Side-chain swaps in a minibinder against a DUF302 domain-containing protein

The starting design is a 66-residue minibinder that lays two helices against a DUF302 domain-containing protein from Actinomycetes. All structures and binding outcomes here are computational estimates, and none has been measured.

Target sequence: MDAYADPDGELGIGTVVHGDFDEVVERTRAAIAEGGFGVLTEIDVTATLRDKLGREIERLLILGACNPAFAAEALDASRDVSLVMPCNVVVREDPALGADAVRVVAMSPAAMGRMAGVAGLGDLMGRAEEMMRGIIGSLE

Starting design: HNLSPEGRERLKELMAGLNQARFDYAARMAEMEEAGESEEAKEETDDAFQDTALDYLLQIGEVLAQ

This is the structural model for those sequences.
Amino acid sequence: MDAYADPDGELGIGTVVHGDFDEVVERTRAAIAEGGFGVLTEIDVTATLRDKLGREIERLLILGACNPAFAAEALDASRDVSLVMPCNVVVREDPALGADAVRVVAMSPAAMGRMAGVAGLGDLMGRAEEMMRGIIGSLE
Amino acid sequence: HNLSPEGRERLKELMAGLNQARFDYAARMAEMEEAGESEEAKEETDDAFQDTALDYLLQIGEVLAQ
């Protein structure tokens, strides 16, 4: 099963991009920016696991993407939306798919809203979902 | 595939903590940038954030593995 898809629903919006990992990361940043999101944070899981625990894994980067206008609108409707912002966008190698296979998976805004109990923001989360699907789709 | 109610509550707590740390980091970096702080000082702040983020991610992984 695709690790980015829940059998009972969609937790992630994902694709596989073939190319150099660093180039795919930069394409992902550009797609996020073009979609109206900013990258708020970056977590380099690979480097931090190596440095702190001595564990080696494939390259895995988590970007925290946020659209300020959507964030402001969502917070005005419910402060609880802060529990699920920013959106995680994971970029990782997938050795099982072969050399230069890079997975890019965003957490679904709609799924995040349901999990946090902010489903009353359905229209807003749906618009964010469509924007994120456009961002991920542009990388295909 | 479904988390217990306790697992869901723990996941919410961990995600909220991680998200708070992310916003605190972004605010701190903006302050440091405006103040013209050195690249070394900003790198130290980022290192501390990476440690905090990893700790949350490991705990989230433990919850999801249940």

On binder helix 1, N19 and R22 make hydrogen bonds around target P86, with F23 alongside. On helix 2, Q50 bonds to the backbone of a target strand, while F49, A53 and L57 gather around target I43. Residues belong to the binder unless marked as the target's, and each round is compared with the template, the best design so far.

Round 1 combines L18K and N19E. L18 grazes target I43, and N19 hydrogen-bonds to the backbone of target L83 and M85. The pair is predicted to impair binding and is dropped. No reliable placement emerges; charges may be unwelcome on this largely nonpolar surface.

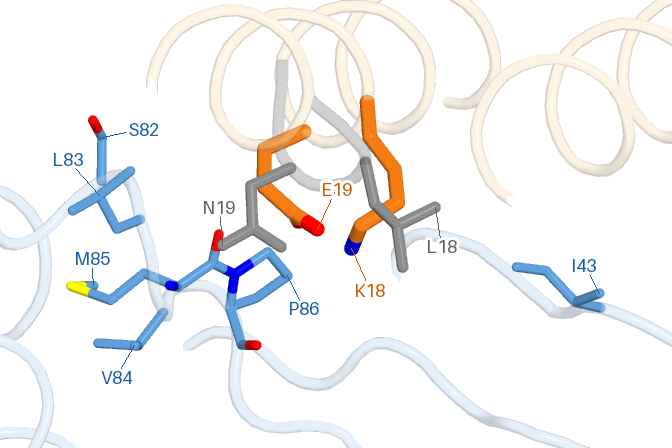
L18K and N19E near target I43, L83 and M85, with old side chains gray, new ones orange and target residues blue. The close-ups each come from a single predicted structure, whose polar contacts are dashed; a bond that most other predictions lack is treated as absent in the text.

Round 2 tries N19D and Q50I, replacing amides that bond to the target backbone at L83 and M85, and at E42 and D44, respectively. Predicted binding is impaired, so the template stays. The complex is uncertain, but neither new side chain can donate those hydrogen bonds.

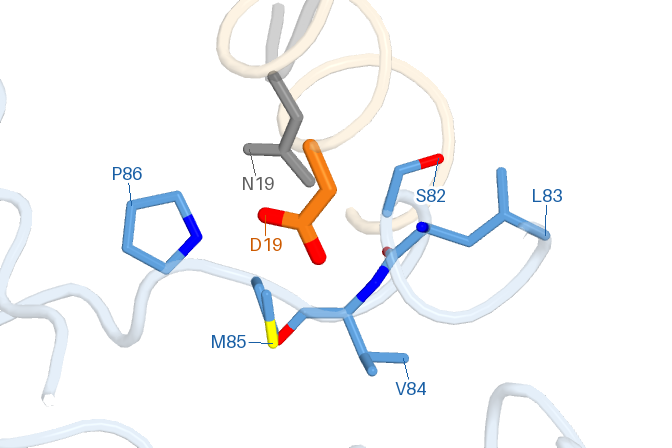
N19D beside target L83, M85 and P86.

Round 3 makes the swap L18F, where leucine only brushes target I43. This is predicted to improve binding and becomes the template. The ring rests against target I43, probably filling space that leucine leaves open. Nearby, N19 moves a backbone bond from target L83 to S82, and R22 trades its bond to target T41 for one to the target P86 backbone.

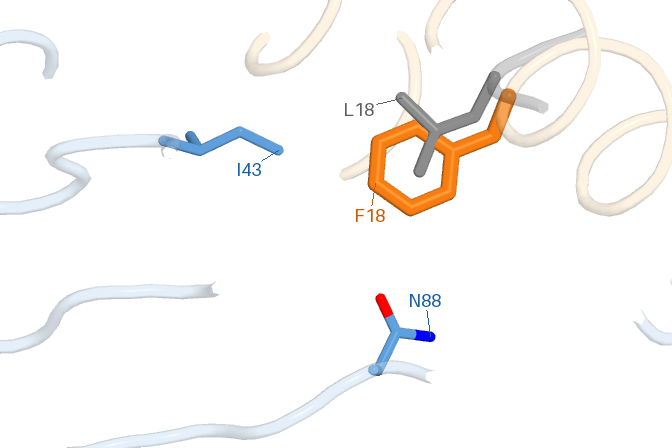
L18F with target I43 and N88.

Round 4 pairs R22Y with F49I. R22 bonds to target P86 and N88, while F49 covers target T41 and I43. A large impairment of binding is predicted, and both are discarded. The binder has no dependable position; losing the arginine's bonds or the ring's coverage could each contribute.

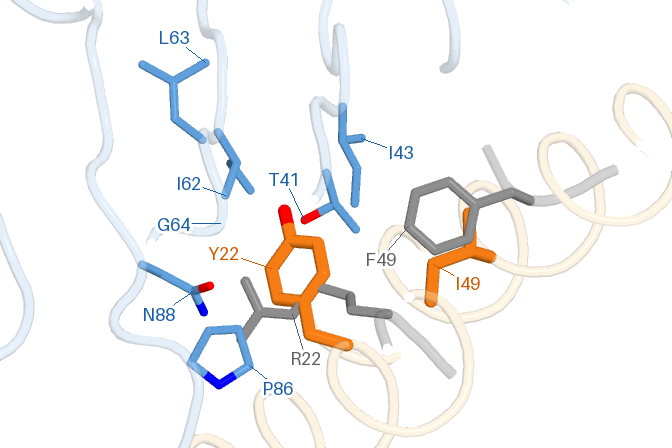
R22Y and F49I among target T41, I43, P86 and N88.

Round 5 introduces F23L and M29I. F23 touches target L40, C66, M85 and P86, whereas M29 has no lasting contact. Together they are predicted to improve binding, and both are kept. L23 lies against target S82 and P86, Q20 now reaches target S82, and I29 stays off the interface. The smaller leucine may let the helix settle, though neither swap is tested alone.

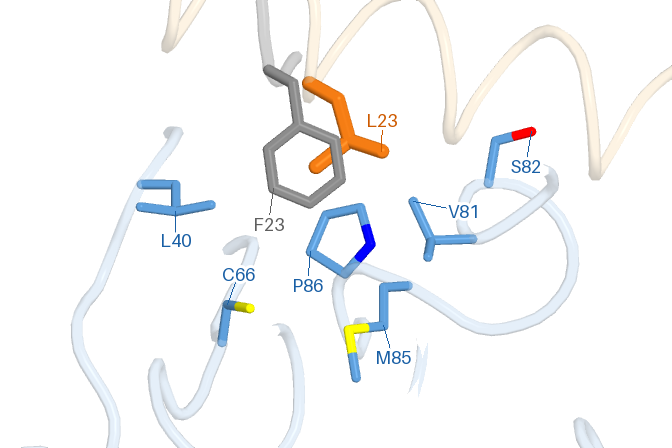
F23L near target L40, C66, S82 and P86.

Round 6 tests N19W and L23V. Both old residues touch target S82 and P86, and N19 bonds to the target S82 backbone. The swaps are predicted to impair binding and are set aside. The binder shifts: W19 keeps the same neighbors without the bond, and V23 merely skims target L40. Either loss might be responsible.

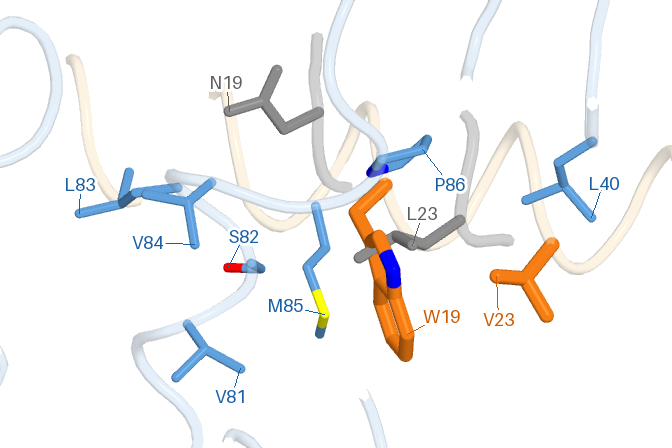
N19W and L23V with target L40, S82, M85 and P86.

Round 7 applies N19D alone, changing the amide bonded to target S82. Binding is predicted to be greatly impaired, and N19 stays. Aspartate bonds instead to the target V84 backbone, while Q20 and L23 lose touch with target S82. This suggests that the site needs a hydrogen-bond donor.

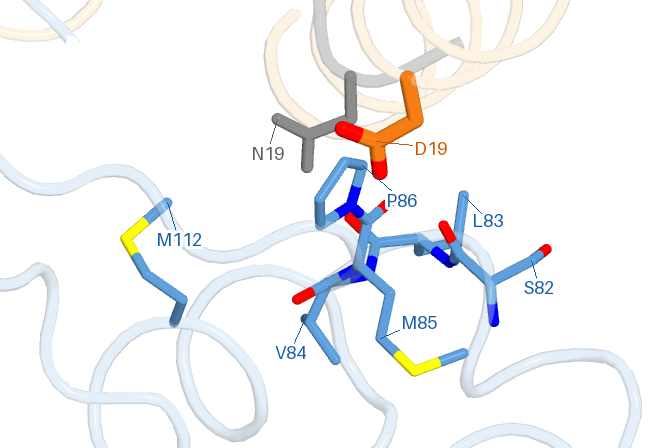
N19D beside target S82, L83 and V84.

Round 8 combines I29M, at a position without steady contact, and Q50N, at the glutamine bonded to target E42 and D44. The pair is predicted to impair binding severely and is rejected. No trustworthy arrangement results. The shorter amide may fail to reach the strand, although its effect is not isolated.

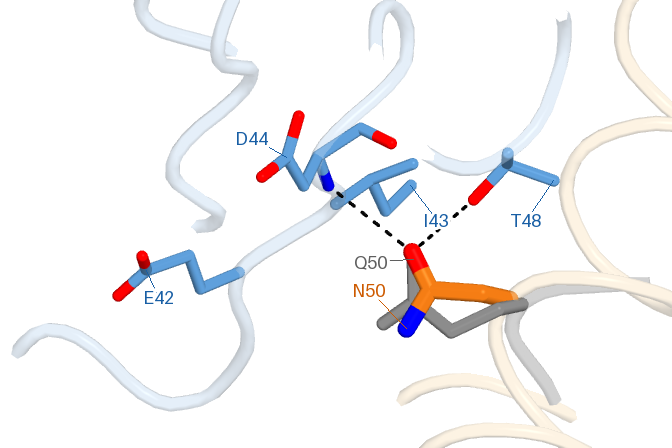
Q50N near target E42, D44 and T48.

Round 9 makes N2H, in a loop with no persistent target contact, and R22F, at the arginine bonded to target P86 and N88. Modelled binding is heavily impaired, leaving the template unchanged. The placement is unresolved, but a phenyl ring plausibly leaves the arginine's polar partners unsatisfied.

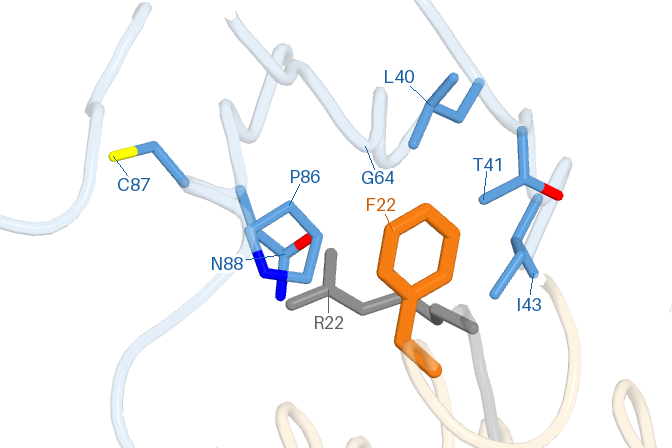
R22F among target T41, P86 and N88.

Round 10 tries Y25N, where tyrosine leans on target T41. The swap is predicted to impair binding and is not kept. N25 makes no steady contact, and a new one between A16 and target L83 apparently cannot make up for the missing ring.

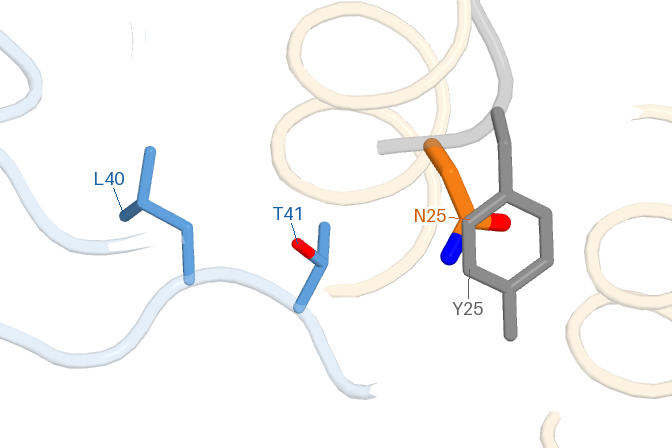
Y25N with target L40 and T41.

Round 11 pairs R22Q with D51A. R22 lies against target T41 and bonds to target P86 and N88; binder D51 by now only grazes target T48 and K52. The pair is predicted to improve binding greatly and enters the template. Q22 hydrogen-bonds to both target T41 and N88, F18 gains target I62, and K12 gains target L83 and M115. A51 remains peripheral. A compact, neutral amide may fit here better than arginine, but removing the aspartate could also help.

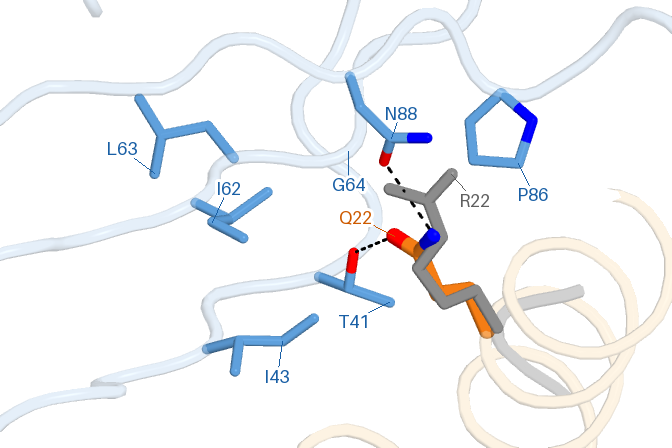
R22Q among target T41, I62, P86 and N88.

Round 12 introduces F18Y and Q50R. F18 touches target I43, I62 and N88, while Q50 bonds to target E42, D44 and T48. Predicted binding is sharply impaired, so neither is retained. Y18 loses target I62. R50 keeps the bond to target T48 and forms a salt bridge with target D51, but gives up the backbone bonds. That may be a poor exchange, and the tyrosine hydroxyl may also suit its nonpolar neighbors badly.

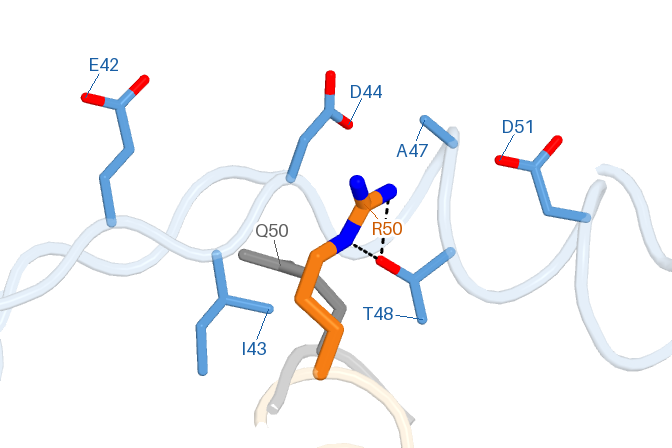
Q50R near target E42, D44, T48 and D51.

Round 13 makes the single swap Q22L, at the amide bonded to target T41 and N88. It is predicted to impair binding greatly, and Q22 stays. The binder cannot be placed reliably. Since leucine is similar in size, the lost hydrogen bonding is the likely cause.

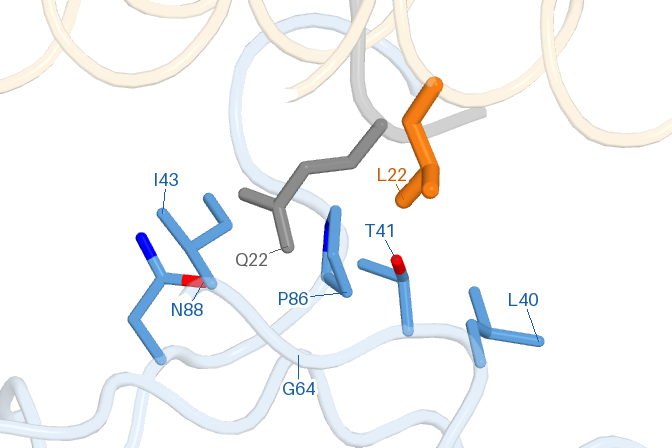
Q22L with target T41, P86 and N88.

Round 14 tests Q22V and Q50T, replacing the glutamines that bond to target T41 and N88 and to target E42, D44 and T48. A severe impairment of binding is predicted, and the template stands. The geometry is uncertain; short, branched side chains probably cannot reproduce either network.

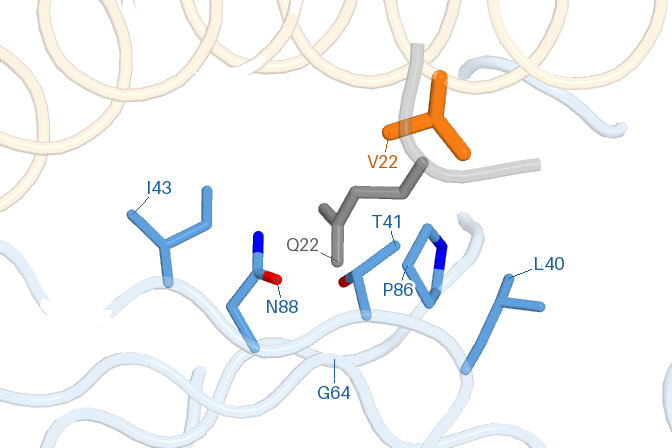
Q22V beside target T41, P86 and N88.

Round 15 combines L54S and L58P. L54 rests on target T48 and L49, and L58 lightly touches target L53 and R55. These swaps are predicted to impair binding strongly and are dropped. S54 scarcely reaches target T48, P58 has no stable contact, and Q50 loses its bond to target D44. Lost nonpolar surface and a proline-distorted helix are both plausible causes.

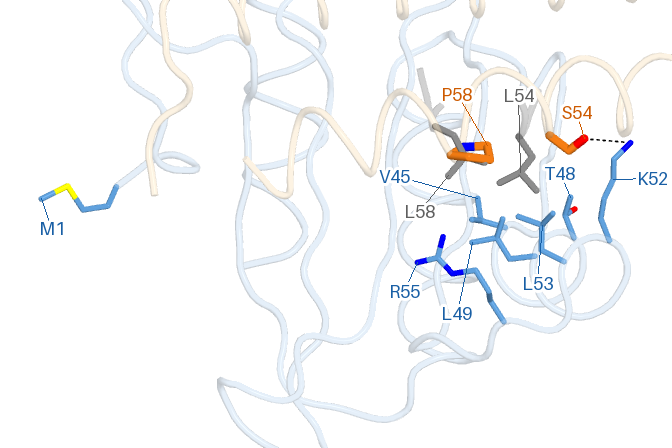
L54S and L58P near target T48, L49, L53 and R55.

Round 16 tries A16I, where alanine brushes target S82 and L83. Predicted binding is essentially unchanged, so the template keeps alanine. I16 meets target L83, and L11 replaces K12 against target M115. The added contact brings no evident benefit.

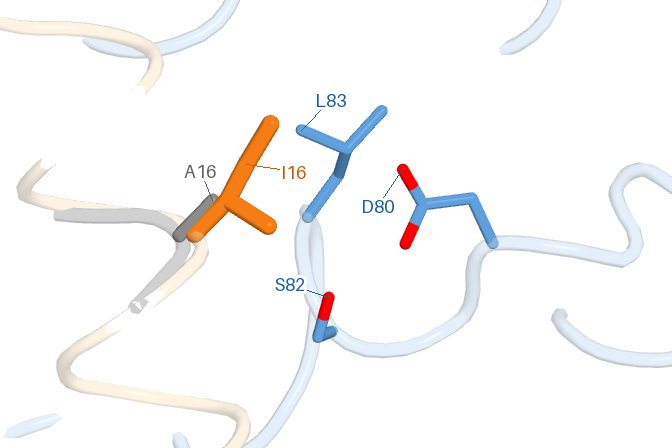
A16I with target D80, S82 and L83.

The best design overall is the template from round 11, carrying L18F, R22Q, F23L, M29I and D51A. Its interface is modelled with confidence, and its predicted binding is greatly improved over the start.

Final design: HNLSPEGRERLKELMAGFNQAQLDYAARIAEMEEAGESEEAKEETDDAFQATALDYLLQIGEVLAQ

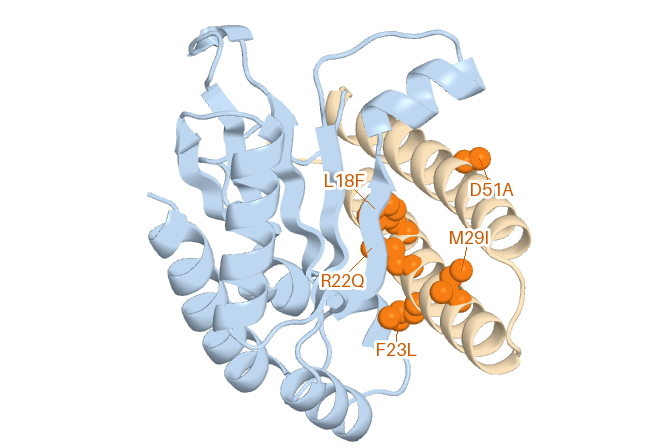
The final complex, with the target pale blue, the binder pale orange and side chains that differ from the start as orange spheres.

Against this target, the predictions favor neutral amides surrounded by nonpolar contacts. N19 bonds to the backbone of target S82 and M85, Q22 bridges target T41 and N88, and Q50 reaches the backbone of target E42 and D44. Single swaps support the choices at 19 and 22, whereas position 50 is only ever changed alongside another.

Around these amides, the predictions favor phenylalanine at 18 against target I43 and I62, and tyrosine at 25 over target T41. Paired swaps give more tentative support to L23 beside target S82 and P86, F49 over target T41 and I43, and L54 against target T48 and L49. They disfavor acidic residues at 19, nonpolar or aromatic residues at 22, side chains at 50 that give up the backbone bonds, and polar or helix-breaking replacements for the leucines at 54 and 58.